The target is a peptidoglycan-binding domain-containing protein from Streptomycetaceae, a bacterial family; domains of this type typically attach proteins to the cell wall. Everything said here about structure and binding is computed, not measured, and whether any of these designs binds in reality is unknown.

Target sequence: VPFPGVPGNGTTGGHAPAPPPDLPPDPPPAAPTTTAAPTTKPAPPPATTPAWKRCTYYSGTALTRFGQKNSRVKEVQCILRARGYNIGPAGVDGDFGADTLTEVKKFQSAHHLTVDGEVGTQTWSELRS

The site combines two loop stretches, Arg65 to Asn70 and Asp95 to Gly97, with helical residues Arg72, Ala98, Leu101 and Lys105, and with Glu118 in another loop. Its character is mixed. Phe66, Ala98 and Leu101 offer nonpolar surface, Arg65, Lys69, Arg72 and Lys105 carry positive charge, and Asp95 and Glu118 carry negative charge.

The binder is a minibinder of 72 residues.

Starting design: GDDDDDDDDEAADRRNYIKFLIPYILKRWRKRGSRRSAREIEEIIERVGKRILKRGNYKFDDVVAELEAALD

Predicted structure:
């Protein structure tokens, strides 16, 4: 490294002997194939796929309940929102608060589960049915 | 002993529980009318709620009922 550690190397600013000769003809012209996703989304998908299947925050069945803050809560919130429940203005924030609790209880009641506001194995199964 | 990060998570869950419980109880208590100020209610929720949650084995509806009884 002939010039390392020599502060004088940084004085080349101001002389343009290294004109970038406008030789970037390689990068921009031949890369139209880098736009690999332009035509894949012509229309919204049909309503046959349940929207909650787009929720991929958490795939397990661990107990999820009031006061928790984690990705399991995000999954509960995401699924409930996809099913038309009003999870509150904070949206999918991962905080199991009163809005999430209320909607979990509504879901449990509508699906004839124990209405305790806790998302256990049976509630997870129903959320994903 | 050990890596009791789970214990830390439990304490964090209890703090978050209280954090969300305060506005919930204040909203409900405003409708009932109370001799206590909002600050007194918050102090009771923090003190009594923390004690309830440390006992474990709690359900949300039971926590609310016990707190509201303490607010009388």
């Amino acid at each position: 490294v002939p010039f390392p550690g020599v502060p004088g190397n940084g004085t080349t600013g101001g002389h343009a002997p290294a004109p970038p000769p406008d030789l970037p003809p390689d990068p921009p012209p031949a890369a139209p194939t880098t736009t690999a996703a332009p035509t894949t989304k012509p229309a919204p998908p049909p309503a046959t796929t349940p929207a909650w299947k787009r929720c991929t925050y958490y795939s397990g069945t661990a107990l999820t309940r009031f006061g928790q803050k984690n990705s399991r809560v995000k999954e509960v919130q995401c699924i409930l929102r996809a099913r038309g429940y009003n999870i509150g203005p904070a949206g999918v924030d991962g905080d199991f608060g009163a809005d999430t609790l209320t909607e979990v209880k509504k879901f449990q009641s509508a699906h004839h589960l124990t209405v305790d506001g806790e998302v256990g194995t049976q509630t997870w199964s129903e959320l994903r049915s | 002993g050990d890596d009791d990060d789970d214990d830390d998570d439990e304490a964090a869950d209890r703090r978050n529980y209280i954090k969300f419980l305060i506005p919930y109880i204040l909203k409900r208590w405003r409708k009932r009318g109370s001799r206590r100020s909002a600050r007194e209610i918050e102090e009771i929720i923090e003190r009594v709620g923390k004690r309830i949650l440390k006992r474990g084995n709690y359900k949300f509806d039971d926590v609310v009922a016990e707190l509201e009884a303490a607010l009388d």

In the starting model, two binder helices and a loop face this site. On helix 1, Asp13 lies against target Gln68, Asn16 hydrogen-bonds to the backbone of Gly67, Tyr17 and Phe20 cover Phe66, and Tyr24 reaches Ala98. Near the other end of the chain, Lys59 forms salt bridges with target Asp116 and Glu118, Phe60 sits against Phe66 and Leu101, and Asp61 pairs with Lys105. This design is the current lead as we begin. Each step makes one or more substitutions in the current lead, and it is worth guessing the outcome before reading on.

Step 1 combines D13N, N16L and Y17S, all on helix 1. For this variant, we'd expect binding to be far weaker than the current lead's, so the lead stays. Before the change, Asp13 touches Gln68, Asn16 hydrogen-bonds to the Gly67 backbone, and Tyr17 covers Phe66 and Gly67. The model finds no reliable placement for the variant, so its new contacts cannot be read. A likely contributor is that leucine cannot replace asparagine's hydrogen bond, but the three substitutions are not separated.

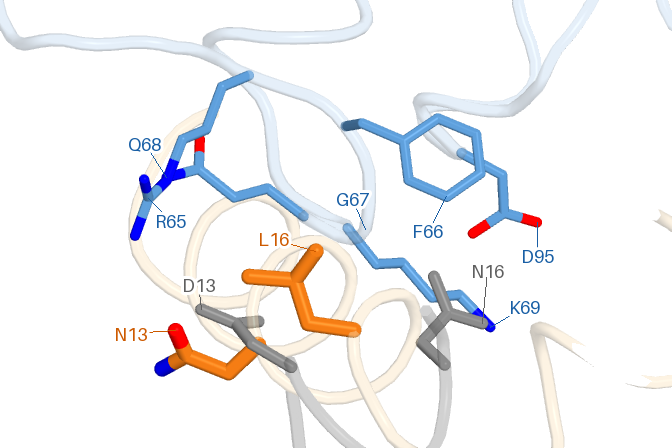
Close-up of D13N and N16L laid onto the earlier design's pose, with the old side chains in gray, the new ones in orange, and target residues including Gly67, Gln68 and Asp95 in blue. Here and below, any dashes link polar atoms that lie close in one sampled model; the text counts only contacts that most of the models share.

Step 2 pairs F20M on helix 1 with D61V on helix 3. With both in place, the binder may well bind the target less avidly, and the lead is kept. Phe20 had been resting on target Phe66, Asp95 and Gly97, while Asp61 formed a salt bridge with Lys105. The variant's pose is too uncertain to show what replaces them. Valine has no charge to offer Lys105, which may explain part of the loss; the share due to methionine is unknown.

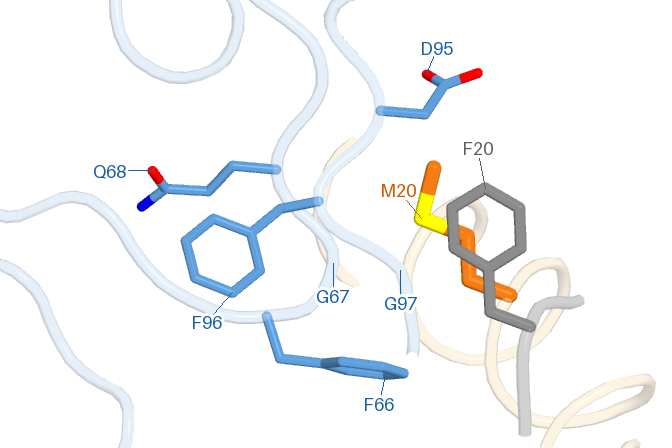
Close-up of F20M, with target residues Phe66, Asp95 and Gly97 among those drawn.

Step 3 brings together D13T on helix 1, K59H in the loop and D61L on helix 3. Following these substitutions, the modelled complex shows severely impaired binding, and the lead does not change. Lys59 had paired with target Asp116 and Glu118, and Asp61 with Lys105, while Asp13 touched Gln68. No trustworthy pose emerges for the variant. The plausible reading is lost charge pairing: leucine is neutral, and histidine is a less dependable positive charge than lysine.

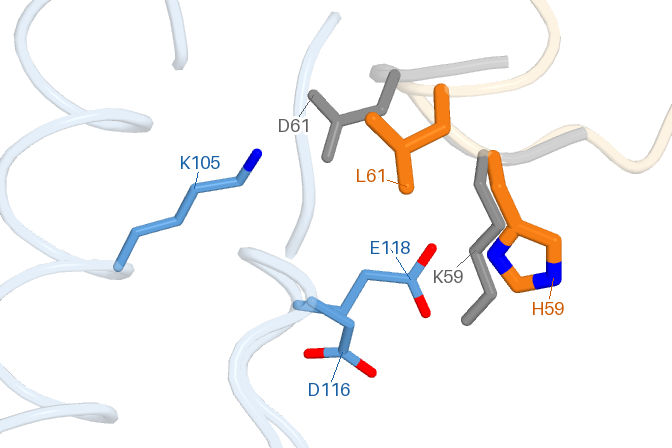
Close-up of K59H and D61L laid onto the earlier design's pose, with target residues Lys105, Asp116 and Glu118.

Step 4 in effect swaps two neighboring aromatics, with Y58F in the loop and F60Y at the start of helix 3. Against the target, this variant is predicted to perform far worse than the current lead, which remains in place. Tyr58 makes only slight contact with target Arg65 and Glu118, whereas Phe60 lies against Phe66 and Leu101. The new arrangement is not confidently modelled. Tyrosine's added hydroxyl may be unwelcome beside nonpolar Leu101, though Y58F could also contribute.

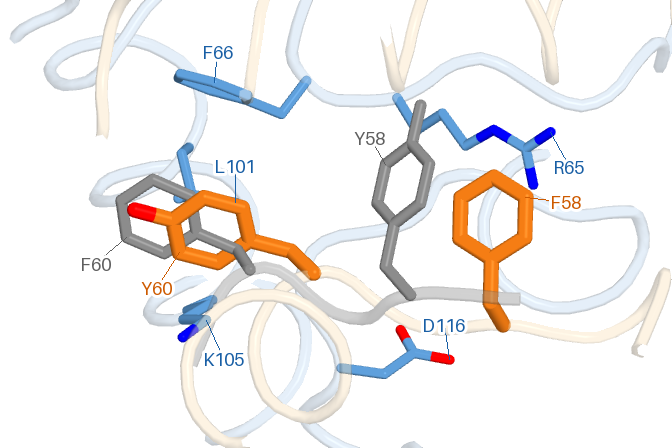
Close-up of F60Y and Y58F, with target residues Arg65, Phe66 and Leu101 among those drawn.

Step 5 joins N16H on helix 1 to Y58W and F60M. The sequence containing all three is predicted to bind the target much more loosely, so the lead stands. Three things are disturbed at once: the hydrogen bond from Asn16 to the Gly67 backbone, the light contact of Tyr58, and the packing of Phe60 on Phe66 and Leu101. What forms instead cannot be read from so uncertain a model. Methionine is nonpolar but lacks phenylalanine's ring, which may matter beside Phe66.

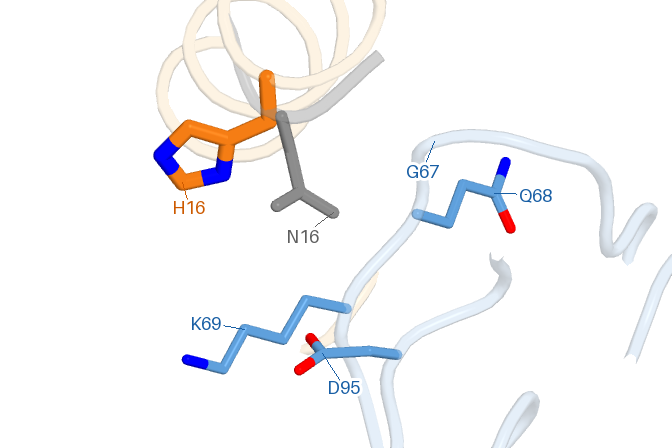
Close-up of N16H laid onto the earlier design's pose, with target residues Gly67, Gln68, Lys69 and Asp95.

Step 6 puts D13Y, Y17L and F20W along one face of helix 1. Against the target, this form is predicted to perform far worse than the current lead, and none of it is carried forward. The old residues touched Gln68 (Asp13), Phe66 and Gly67 (Tyr17), and Phe66, Asp95 and Gly97 (Phe20). The variant has no dependable pose. One possibility is that tryptophan is simply too large for the space phenylalanine occupies at position 20.

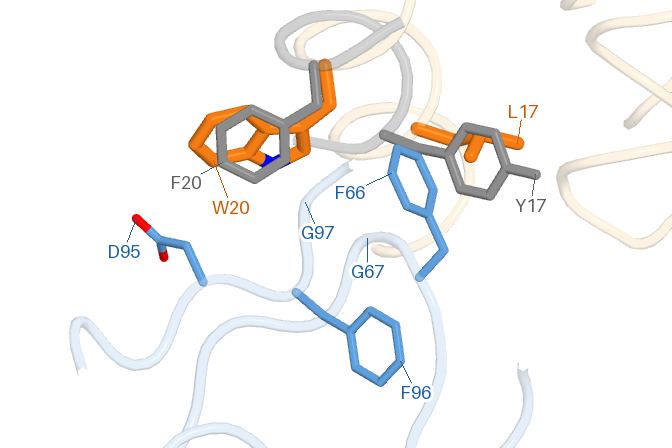
Close-up of F20W and Y17L, with target residues Phe66, Gly67, Asp95 and Gly97 among those drawn.

Step 7 tries F20W again, now with Y17F and Y24H. For this variant too, we'd expect binding to be far weaker than the current lead's, and the lead is unchanged. Here Tyr17 keeps its ring and loses only its hydroxyl, while Tyr24, which had rested on target Ala98, becomes the smaller, more polar histidine. Again the placement is unresolved. The result is compatible with tryptophan being too bulky at position 20, but it does not prove it, because the other two substitutions also differ from the lead.

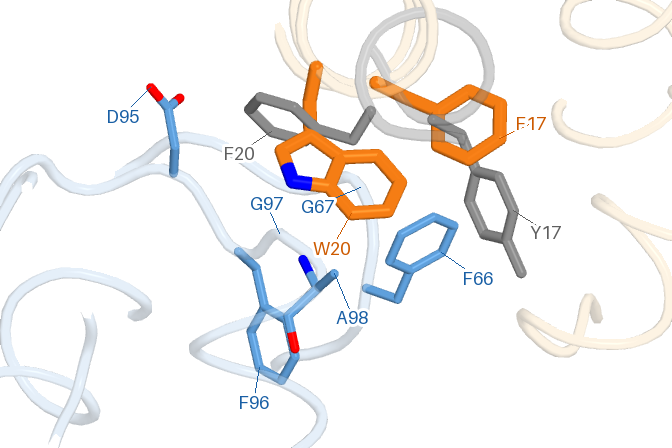
Close-up of F20W and Y17F, with target residues Phe66, Asp95, Gly97 and Ala98 among those drawn.

Step 8 consists of D13M, Y58L and F60A. With these, the binder may well bind the target far less avidly, and the lead holds. Phe60 was the most substantial of the three contacts, covering Phe66 and Leu101; Asp13 touched Gln68, and Tyr58 made only light contact. The model gives no firm pose afterward. Alanine removes most of the side chain at position 60, so lost nonpolar contact is a reasonable inference, with the other two substitutions as possible partners.

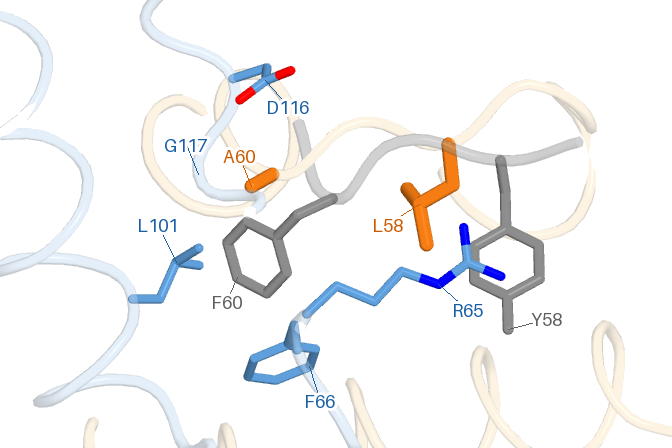
Close-up of F60A and Y58L, with target residues Arg65, Phe66 and Leu101 among those drawn.

Step 9 couples N16S on helix 1 with D61H on helix 3. Following this pair, the modelled complex shows impaired binding, and the lead is retained. Asn16 had held the Gly67 backbone by a hydrogen bond, and Asp61 had formed its salt bridge with Lys105. The replacement contacts are unresolved. Histidine cannot supply the negative charge that Lys105 had been paired with, which probably costs something; serine is polar but shorter than asparagine, and its effect is not isolated.

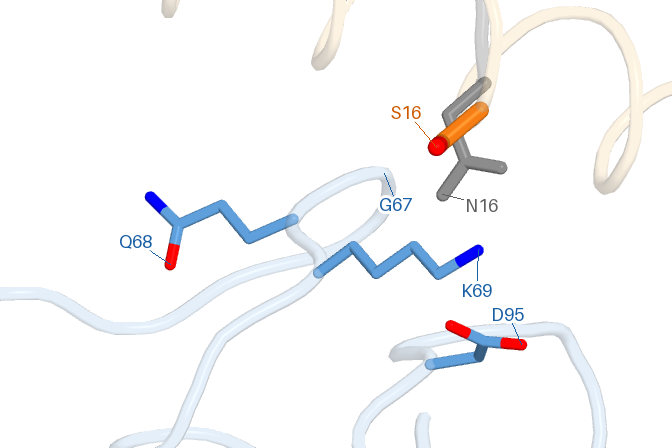
Close-up of N16S, with target residues Gly67, Gln68, Lys69 and Asp95.

Step 10 applies three conservative-looking substitutions, D13E, L21I and F60L. Against the target, the variant is predicted to perform far worse than the current lead, so nothing changes. Asp13 had contacted Gln68, Leu21 had only grazed Phe66, and Phe60 had covered Phe66 and Leu101. No confident model shows their successors. Leucine preserves the nonpolar character of position 60 but not the aromatic ring, a possible cause that the other two substitutions leave unproven.

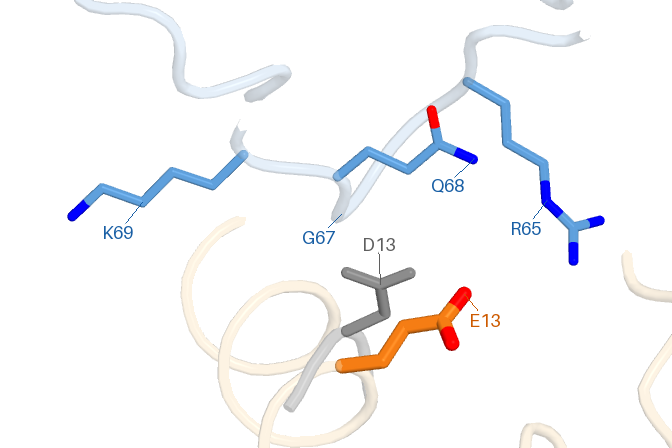
Close-up of D13E laid onto the earlier design's pose, with target residues Arg65, Gly67, Gln68 and Lys69.

Step 11 takes D5Y, in the loop before helix 1, together with F20Y on the helix. The sequence containing both is predicted to bind the target more tightly, and it becomes the current lead. Asp5 had no steady contact, and Tyr5 only brushes target Arg72. At position 20, tyrosine still lies against Phe66 and Asp95 and adds a hydrogen bond to Asp95, although the contact with Gly97 is no longer seen. That new polar contact is the likelier source of the gain, but D5Y is not ruled out.

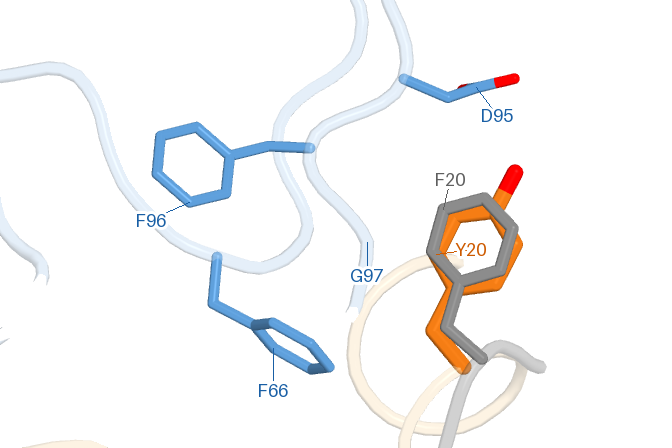
Close-up of F20Y, with target residues Phe66, Asp95, Phe96 and Gly97.

Step 12 starts from this new lead and makes Y5Q and D13S. Against the target, the form is predicted to perform on a par with the current lead, so the lead stays as it was, with Tyr5 and Asp13. Gln5 loses the slight touch on Arg72, while Ser13 still rests on Gln68. Elsewhere, binder Asp9 gains a salt bridge with Arg72, and Lys59 loses its packing on Glu118. These small exchanges may roughly cancel. Position 13 seems able to lose its charge without evident harm here.

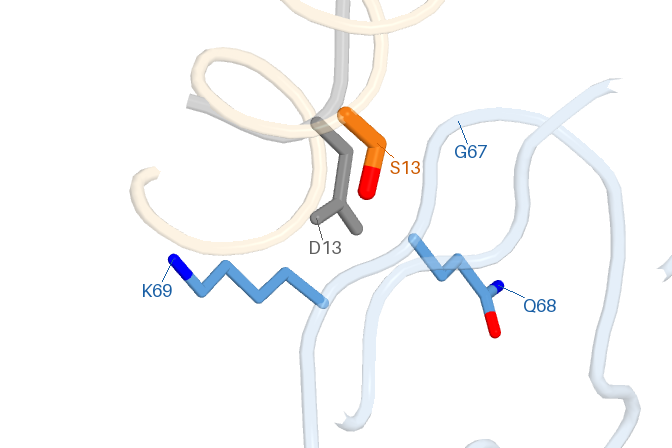
Close-up of D13S, with target residues Gly67, Gln68 and Lys69.

Step 13 sets Y17E beside Y20F, the latter restoring the original phenylalanine. For this variant, we'd expect binding to be far weaker than the current lead's, and it is set aside. Tyr17 had covered Phe66 and Gly67; Tyr20 had packed on Phe66 and hydrogen-bonded to Asp95. The new pose is not reliable. Glutamate puts a charge where an aromatic ring had met Phe66, a probable penalty, while phenylalanine cannot make the hydrogen bond. The two effects remain entangled.

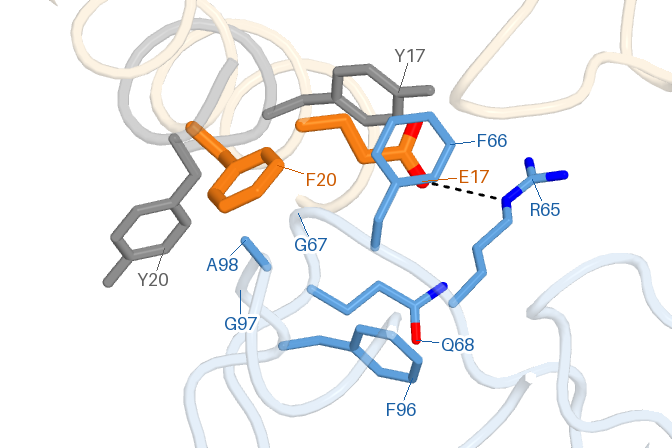
Close-up of Y20F and Y17E, with target residues Phe66, Gly67, Gln68 and Gly97 among those drawn.

Step 14 introduces D8E in the loop and D13V on helix 1. With this pair, the binder may well bind the target far more avidly, and both substitutions are carried forward. Neither Asp8 nor Glu8 shows a steady contact in this comparison, and Val13 rests on Gln68 just as Asp13 did. The pose shifts, and Lys59 again loses its packing on Glu118. These contacts do not account for so large a gain, nor do they say which substitution matters more.

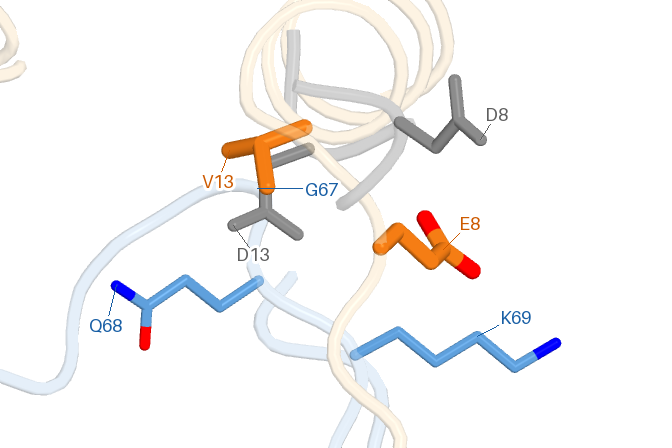
Close-up of D13V and D8E, with target residues Gly67, Gln68 and Lys69.

Step 15 offers D3V, Y24V and Y58R. Following these, the modelled complex shows severely impaired binding, and the lead survives intact. Binder Asp3 had packed on and hydrogen-bonded to the target's own Tyr58; Val3 makes no steady contact. Position 24 brushes Ala98 before and after. Binder Tyr58 had packed on target Arg65, and Arg58 still does, but now with two positive charges close together. That repulsion is a plausible cost, as is the loss at position 3.

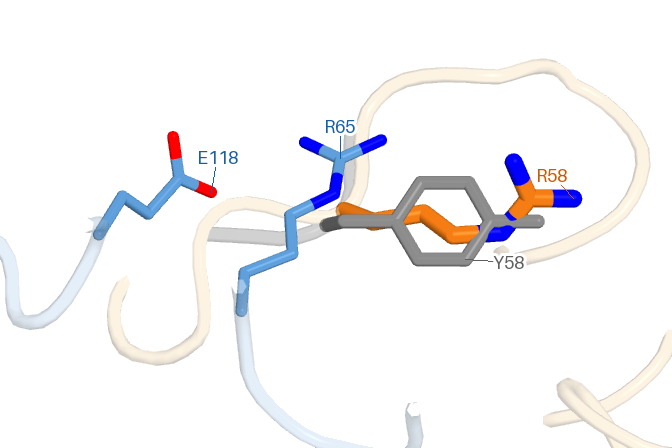
Close-up of Y58R, with target residues Arg65 and Glu118.

Step 16 makes Y20H and W29Q on helix 1 and A69R on helix 3. Against the target, this variant is predicted to perform better than the current lead, and it takes over that role. His20 keeps everything Tyr20 had: packing on Phe66, Asp95 and Gly97, and the hydrogen bond to Asp95. Positions 29 and 69 have no steady target contact before or after. The contacts therefore leave the improvement unexplained, and no single substitution can claim it.

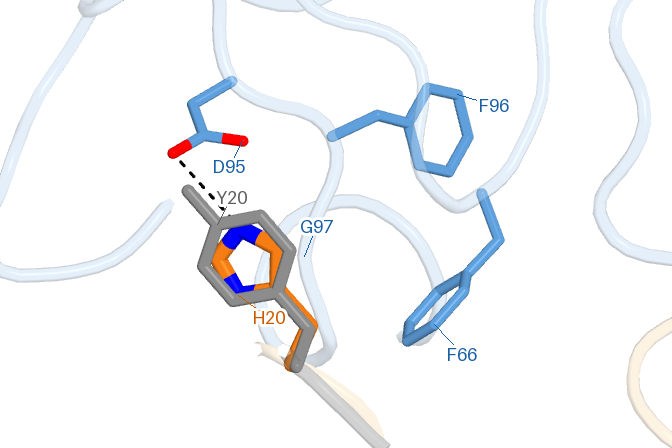
Close-up of Y20H, with target residues Phe66, Asp95, Phe96 and Gly97.

This last variant is the overall best, predicted to bind far better than the starting design. It carries D5Y, D8E, D13V, F20H, W29Q and A69R.

Final design: GDDDYDDEDEAAVRRNYIKHLIPYILKRQRKRGSRRSAREIEEIIERVGKRILKRGNYKFDDVVAELERALD

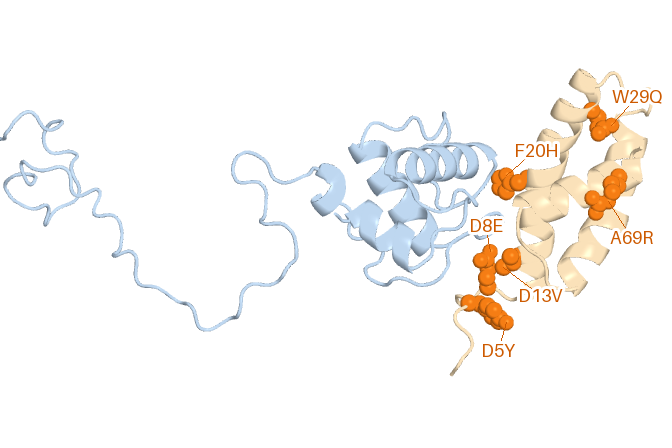
The whole final complex, with the target in pale blue, the binder in pale orange, and the side chains that differ from the start as orange spheres.

What, then, do the predictions favor against this target? Around Phe66, they favor aromatic residues at binder positions 17 and 60. Every replacement tried for Tyr17 or Phe60 accompanies a predicted loss, even the close relatives Y17F and F60Y, though always alongside other substitutions. Position 20 should combine a ring with a polar group: tyrosine and then histidine appear in improved designs, both reaching Asp95, while methionine and tryptophan appear only in weaker ones.

Polar and charged partners matter too. Asn16 is best kept, since in the final model it hydrogen-bonds to both the Gly67 backbone and Asp95, and leucine, histidine and serine all coincide with losses. Asp61 suits Lys105, and no neutral or histidine replacement does well. Lys59 suits Glu118, though its only replacement came in company. In the loop before helix 1, the final model shows Asp6 paired with Arg72 and Glu8 hydrogen-bonded to the Lys69 backbone, so acidic residues look at home there.

Position 13 is more permissive: serine is roughly neutral and valine belongs to the largest gain, yet other replacements sit in failed combinations. Position 58 is best left as tyrosine against Arg65, and a positive charge there is a poor prospect. In general, avoid oversized side chains at position 20, avoid charge at position 17, and avoid stripping the acidic partner from Lys105. Since nearly every lesson comes from combined substitutions, the next useful experiment would be to test them one at a time.